User: My target is an ArsR/SmtB family metalloregulator, a transcription factor. The site spans helices, strand residues and loops, and the binder is an antibody Fv.

Target: MLPLYLKVMKALGDTSRVRILKMLEHKGELCVCDMINVLALSQPTVSNHLALLKEADLLKDRKEGRWVYYSLNRSANVYGKTLLGQLQEWMNDEPVFIEDRRRLDQMDDSGCALDEEKR

Starting design: VH: QVQLQESGPGLVKPSETLSVTCTVSGGSINPDYAYWGWIRQPPGKGLEWIGSIFYSSGTFYNPSLKSRVTISVDTSKNQFSLKLSSVTAADTAVYYCARYEEPDEDDDSDDDVDALAHWGQGTLVTVSS VL: DIQMTQSPSTLSASVGDSVTITCRASQSINSILAWYQQKPGKAPKLLIYKASSLQSGVPSRFSGSGSGTEFTLTISSLQPDDFATYYCQQTLGSVETFGQGTKLEIK

Predicted starting complex, target first:
Amino acid sequence: MLPLYLKVMKALGDTSRVRILKMLEHKGELCVCDMINVLALSQPTVSNHLALLKEADLLKDRKEGRWVYYSLNRSANVYGKTLLGQLQEWMNDEPVFIEDRRRLDQMDDSGCALDEEKR
Amino acid sequence: QVQLQESGPGLVKPSETLSVTCTVSGGSINPDYAYWGWIRQPPGKGLEWIGSIFYSSGTFYNPSLKSRVTISVDTSKNQFSLKLSSVTAADTAVYYCARYEEPDEDDDSDDDVDALAHWGQGTLVTVSS
Amino acid sequence: DIQMTQSPSTLSASVGDSVTITCRASQSINSILAWYQQKPGKAPKLLIYKASSLQSGVPSRFSGSGSGTEFTLTISSLQPDDFATYYCQQTLGSVETFGQGTKLEIK
């Protein structure tokens, strides 16, 4: 239990990773390209954040075409389940999370879905 | 130290598929750390990003090429590959594979992995009748 | 897509000179910019990452600065080995773009 607890706590100890979790809470499921656009980070940086969150059992993924889609793993271990539940209630009025939700709501279509259609 | 070596056909006829393979040595292509890119350079011209593959986020392609390009990984052979279909003379270039800097598991810096730190030597592929 | 424009396209200088190469992004890329050096017949070599961080093994006469849309690579006290072509690269978002290159020639 202690190693898993530490992994979850380390995964939550970063602004960008909390932003990812809050965005997924808001939209349910997101493709990586949409998260990259909102976060304004590089492809490898966002990919590393997602790997750390998945390693902490906080995310579920599915592959569709050449893209990976993520959602929250609400059936996670006891630490993840508890902290994801609490995070839903915390910090919703912070400016960064308000702006993230605004940018997500302005996206009419997923960049990943549009890219697959145009391929 | 990780080393990259491209191998390609040298000559490809117009309308056919160009295929280049990057062989990795000094380390393995770990699916959890697949941070690789393909770049090309027409003779006498600048660098053009073709695409990149990141295990956690998927495969990204240059929009001008995306209808013709496929990047794939074969972990059993420690290789990743580029295929470019329906080639023309404009696809004549030196093709490079490259790797982004690896993430430091103890370092939270968002920008540590942003640049192509390791390059192969390149392989010329000529498209000609 | 974010366009990267380098200037000048060609630069002539002498050993011992200091030179500056500029890269401009069509929109803000924060500090997510790299500089590469390429000599004829060789693969590019990473010099600078995140706009101003010096890659290991690169001489300190190379320096980078800038953020947002304007970036510079400065090479002080040019050495014979520095005559090459230089590229900037942005990796923000889902599409990566190189500048068109700046050729640094011996005067």

Expert: Numbering runs sequentially along each chain, not by an antibody scheme. Binder residues are marked heavy or light; all others are the target's. Every structure and change in binding here is predicted, not measured.

User: Does heavy Ser57→Trp weaken binding?

Expert: Yes, predicted binding falls sharply. This CDR-H2 serine rests against target Val32 and hydrogen-bonds to Ser47. With tryptophan, no reliable pose emerges, suggesting too little room for its rings.

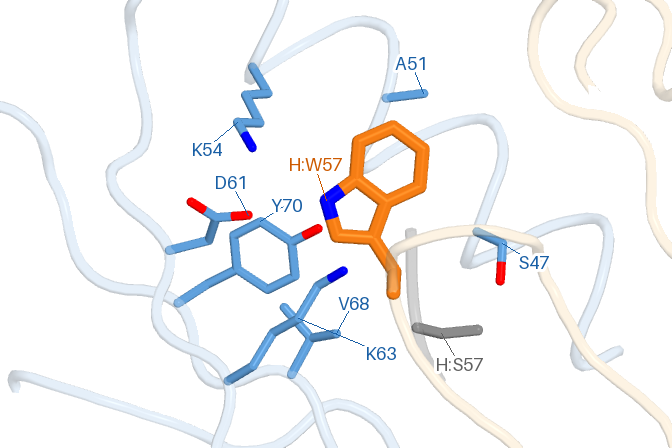
Heavy Ser57→Trp overlaid on the parent pose near target Ser47 and Tyr70, with the old side chain gray, the new orange and the target blue. Only one of the repeated predictions is pictured each time, with dashes for its possible hydrogen bonds; the discussion ignores those that don't recur across predictions.

User: What happens with light Leu92→Tyr?

Expert: Modelled binding gets weaker. This CDR-L3 leucine lies against target Ala40 and Leu41, while the variant's placement is uncertain. That nonpolar patch may suit leucine better than a larger, hydroxyl-bearing ring.

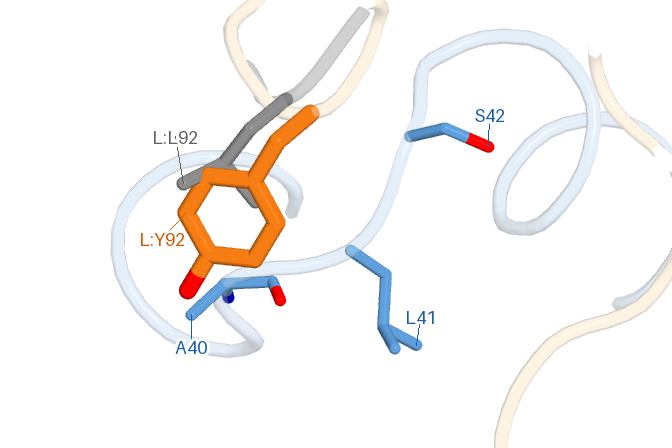
Light Leu92→Tyr overlaid on the parent pose, with target Ala40, Leu41 and Ser42.

User: Does heavy Asp111→Ser loosen or tighten the grip?

Expert: Neither; the predicted grip is essentially unchanged. This CDR-H3 aspartate only grazes target Thr45, and serine grazes Thr45 and Asn48, so the charge seems dispensable. The starting design remains the parent sequence.

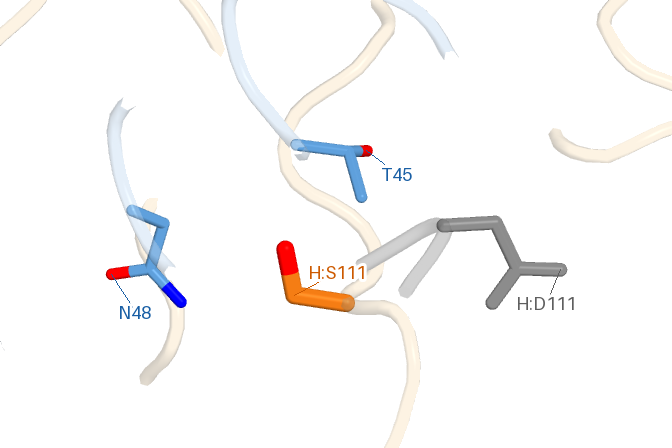
Heavy Asp111→Ser near target Thr45 and Asn48, with the old binder overlaid on the new pose.

User: Is heavy Tyr33→Arg a gain-of-binding variant?

Expert: Yes, it gains predicted binding. The CDR-H1 tyrosine has no consistent target partner, whereas arginine forms a salt bridge with Glu55. That pairing probably outweighs a lost contact between heavy Val113 and target Pro44. The replacement joins the parent sequence.

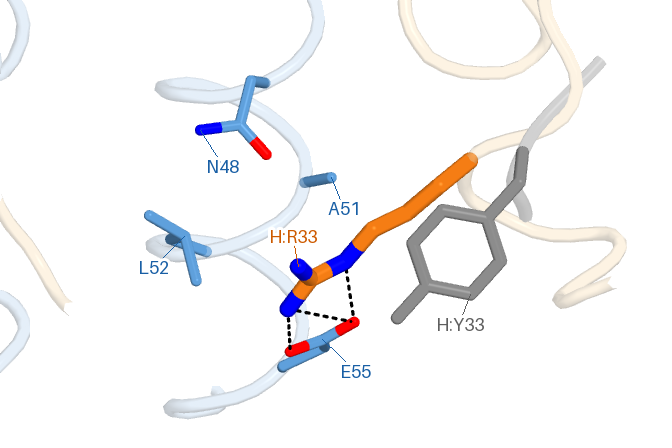
Heavy Tyr33→Arg with target Asn48, Ala51, Leu52 and Glu55.

User: Is light Glu96→Gln harmful or helpful to the complex?

Expert: Neither; it is computed to be roughly neutral and is not kept. Either CDR-L3 side chain merely brushes target Gln43. Elsewhere, heavy Lys66 comes near the like-charged target Arg66.

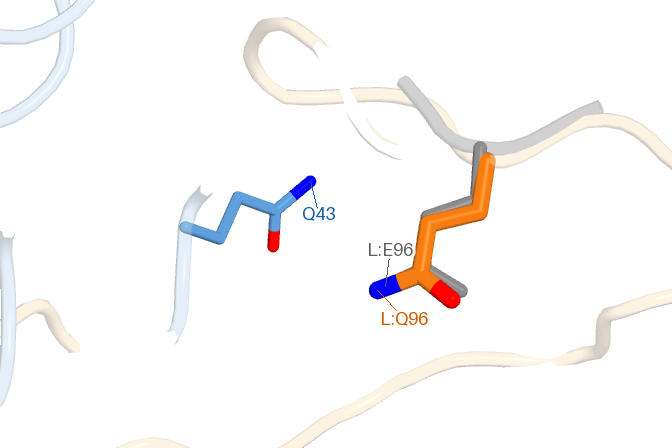
Light Glu96→Gln beside target Gln43.

User: Does light Val95→Thr + light Glu96→Gln improve on the parent sequence?

Expert: Yes, it is a predicted improvement, and both carry forward. Light Thr95, like the valine, hardly meets target Gln43, but light Gln96 now hydrogen-bonds to it. Heavy Tyr35, Thr59 and Phe60 gain packing against target Asn48, Arg66 and Val32, respectively. Threonine may help position the glutamine, but it is untested alone, so its share is unknown.

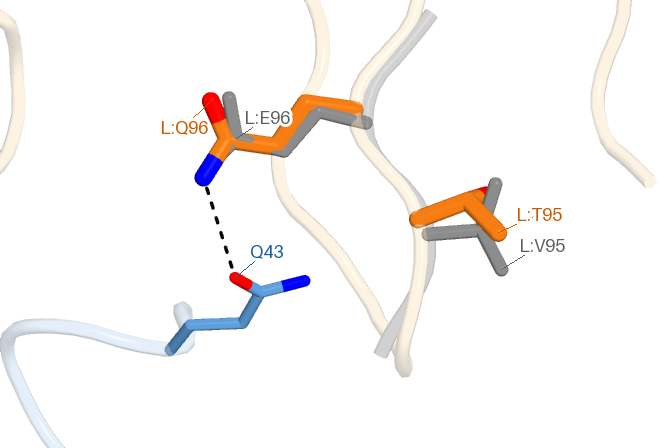
Light Val95→Thr + light Glu96→Gln beside target Gln43.

User: Does heavy Tyr61→Phe weaken binding?

Expert: Yes, it is predicted to. Both rings pack against target Arg66 from CDR-H2, and phenylalanine also reaches Arg119. The contacts don't explain why removing the hydroxyl hurts.

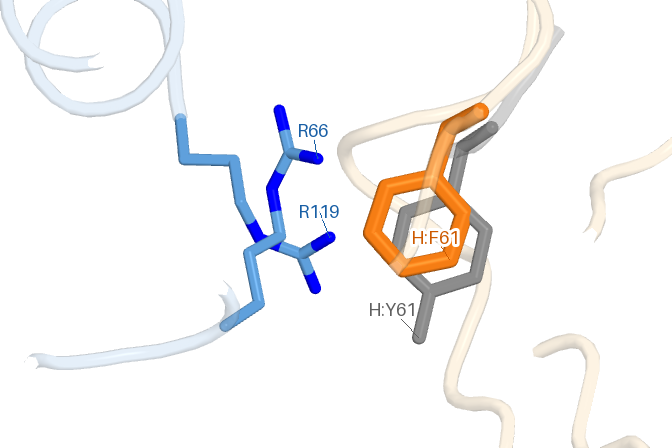
Heavy Tyr61→Phe with target Arg66 and Arg119.

User: What happens if we go with heavy Asp114→Ser?

Expert: Binding is expected to weaken. The CDR-H3 aspartate touches and hydrogen-bonds to target Ser42; serine sits against Pro44 instead, perhaps too short to keep that bond. Some packing appears elsewhere, but heavy Ser57 loses a backbone bond to target Val68, and heavy Phe60 leaves target Val32.

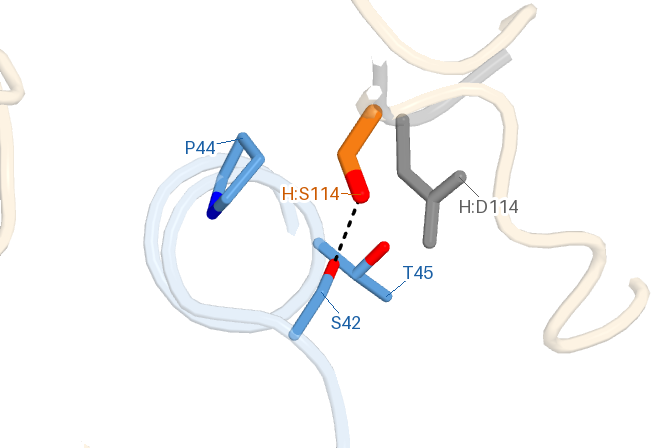
Heavy Asp114→Ser with target Ser42, Pro44 and Thr45.

User: Does heavy Pro103→Phe weaken or strengthen the grip?

Expert: It weakens the modelled grip. The CDR-H3 proline meets target Asn48, while phenylalanine adds Thr45, His49, Leu52 and a backbone hydrogen bond to Asn48. More contact is not necessarily better: proline's rigidity may support the loop. Heavy Asp32 also approaches target Glu55, another acid.

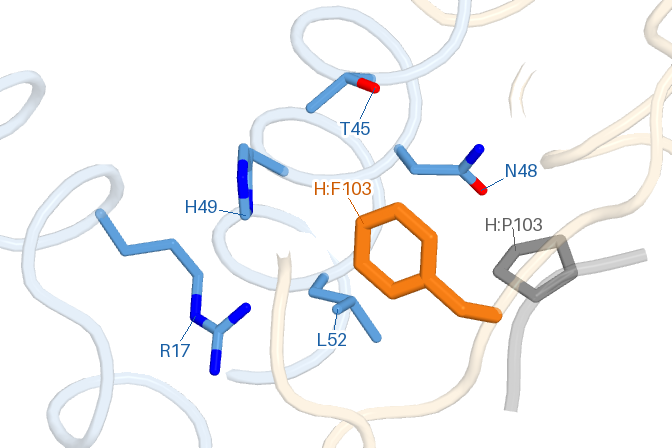
Heavy Pro103→Phe with target Thr45, Asn48, His49 and Leu52.

User: Should heavy Tyr100→Phe count as gain-of-binding?

Expert: No, it loses predicted binding. Either CDR-H3 ring rests on target Pro44, so the cost may be indirect: heavy Phe60 loses target Val32, and heavy Asp32 again nears target Glu55.

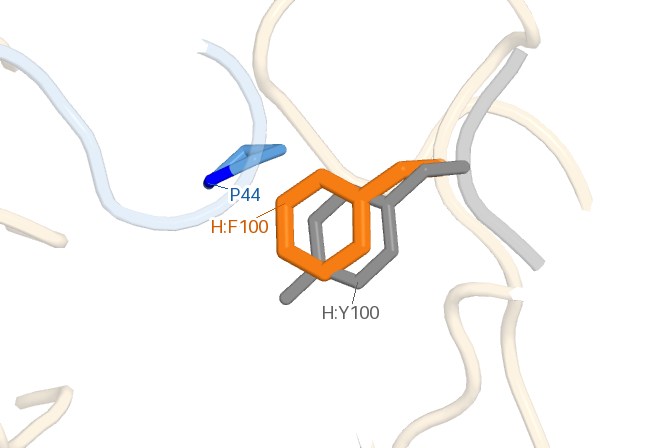
Heavy Tyr100→Phe beside target Pro44.

User: Is heavy Gly58→Asn + heavy Asp106→Gln harmful or helpful?

Expert: Very harmful, by prediction. The CDR-H2 glycine skims target Arg66, Trp67 and Val68, whereas asparagine hydrogen-bonds to Tyr70. In CDR-H3, glutamine gives up aspartate's salt bridge to target Lys10 and finds no lasting partner. The pose shifts: heavy Val113 gains backbone bonds to target Ser42 and Thr45, but heavy Ser56 loses its hold on target Ser47, Ala51 and Tyr70. This step cannot separate the two replacements' effects.

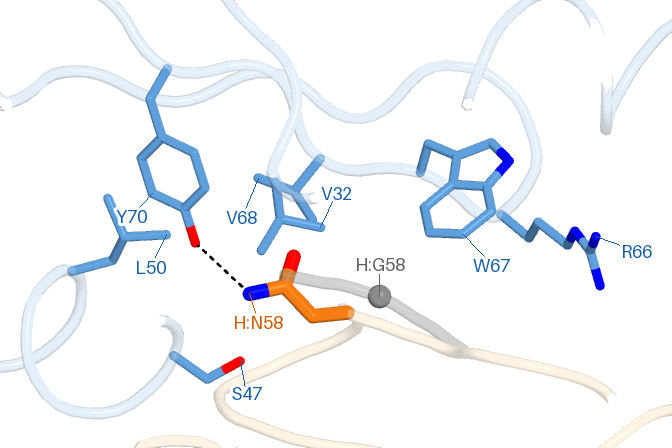
Heavy Gly58→Asn with target Arg66, Trp67, Val68 and Tyr70.

User: Is light Thr91→Leu an improvement on the parent sequence?

Expert: Yes, a computed improvement, and it is kept. The CDR-L3 threonine faintly touches target Ser42 and Gln43; leucine also brushes Leu41. Heavy Tyr35, Ser57 and Phe60 actually lose interactions, so the contacts leave the gain unexplained.

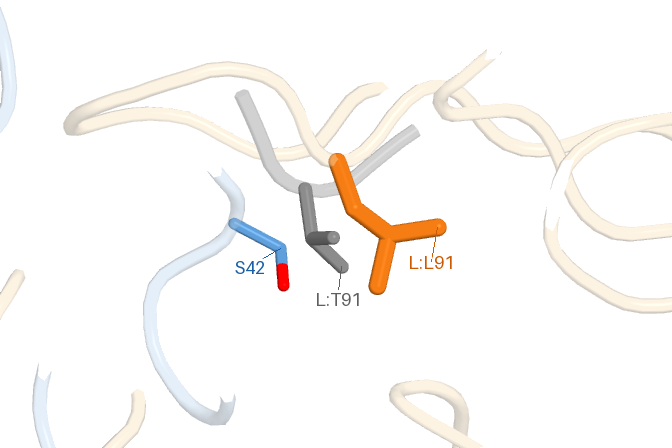
Light Thr91→Leu beside target Ser42.

User: Does heavy Phe60→Leu weaken binding?

Expert: Yes, the predicted loss is large. The CDR-H2 phenylalanine packs against target Ile36, Gln43 and Trp67, and leucine misses Ile36. Light Gly93 and Ser94 also lose backbone bonds to target Gln43, and heavy Ser56 leaves target Ala51. The broad ring plausibly steadies a patch that both chains use.

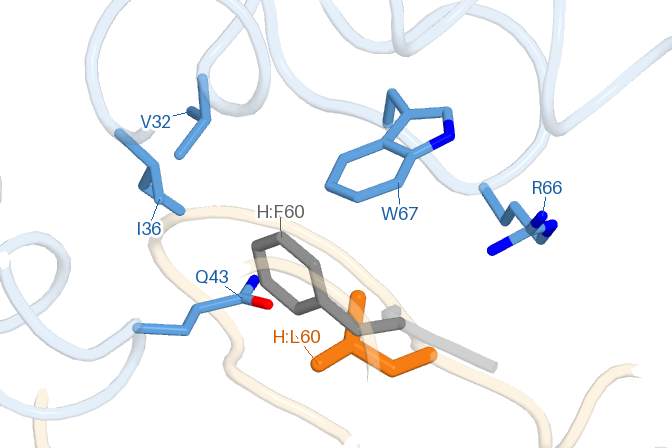
Heavy Phe60→Leu with target Ile36, Gln43 and Trp67.

User: What happens with light Leu92→Tyr in the current parent sequence?

Expert: Modelled binding gets much weaker. Both side chains contact target Ala40, while heavy Asp114 trades packing on target Pro44 for a hydrogen bond to Thr45. These changes don't explain so large a drop, but tyrosine fares poorly in both backgrounds.

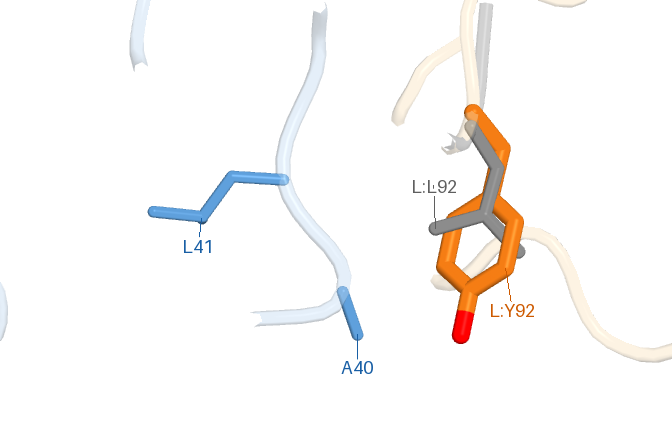
Light Leu92→Tyr with target Ala40 and Leu41.

User: Which design comes out best?

Expert: The one carrying heavy Tyr33→Arg + light Thr91→Leu + light Val95→Thr + light Glu96→Gln. It is predicted to bind far better than the start, with a confidently modelled interface.

Final design: VH: QVQLQESGPGLVKPSETLSVTCTVSGGSINPDRAYWGWIRQPPGKGLEWIGSIFYSSGTFYNPSLKSRVTISVDTSKNQFSLKLSSVTAADTAVYYCARYEEPDEDDDSDDDVDALAHWGQGTLVTVSS VL: DIQMTQSPSTLSASVGDSVTITCRASQSINSILAWYQQKPGKAPKLLIYKASSLQSGVPSRFSGSGSGTEFTLTISSLQPDDFATYYCQQLLGSTQTFGQGTKLEIK

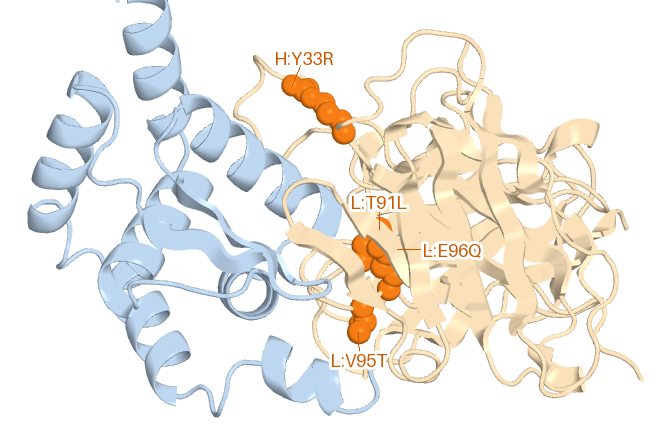
The whole complex, with the target pale blue, the binder pale orange and the replaced side chains as orange spheres.

User: What does this target want from a binder?

Expert: The predictions favor engaging target Ala40 through Pro44 with both chains. That means leucine at light 92 against Ala40, backbone bonds from light Gly93 and Ser94, and light Gln96, accompanied by light Thr95, bonding to Gln43. Heavy Asp114 serves target Ser42, and heavy Tyr100 covers target Pro44.

Around that stretch, they favor a positive side chain at heavy 33 facing target Glu55, an aromatic ring at heavy 60 against target Ile36 and Trp67, and a small residue at heavy 57. Leucine at light 91 is preferred for less clear reasons.

They argue against bulky rings at heavy 57, heavy 103 and light 92, removing the hydroxyl from heavy Tyr61 or Tyr100, shortening heavy Asp114 to serine, and combining heavy Gly58→Asn + heavy Asp106→Gln.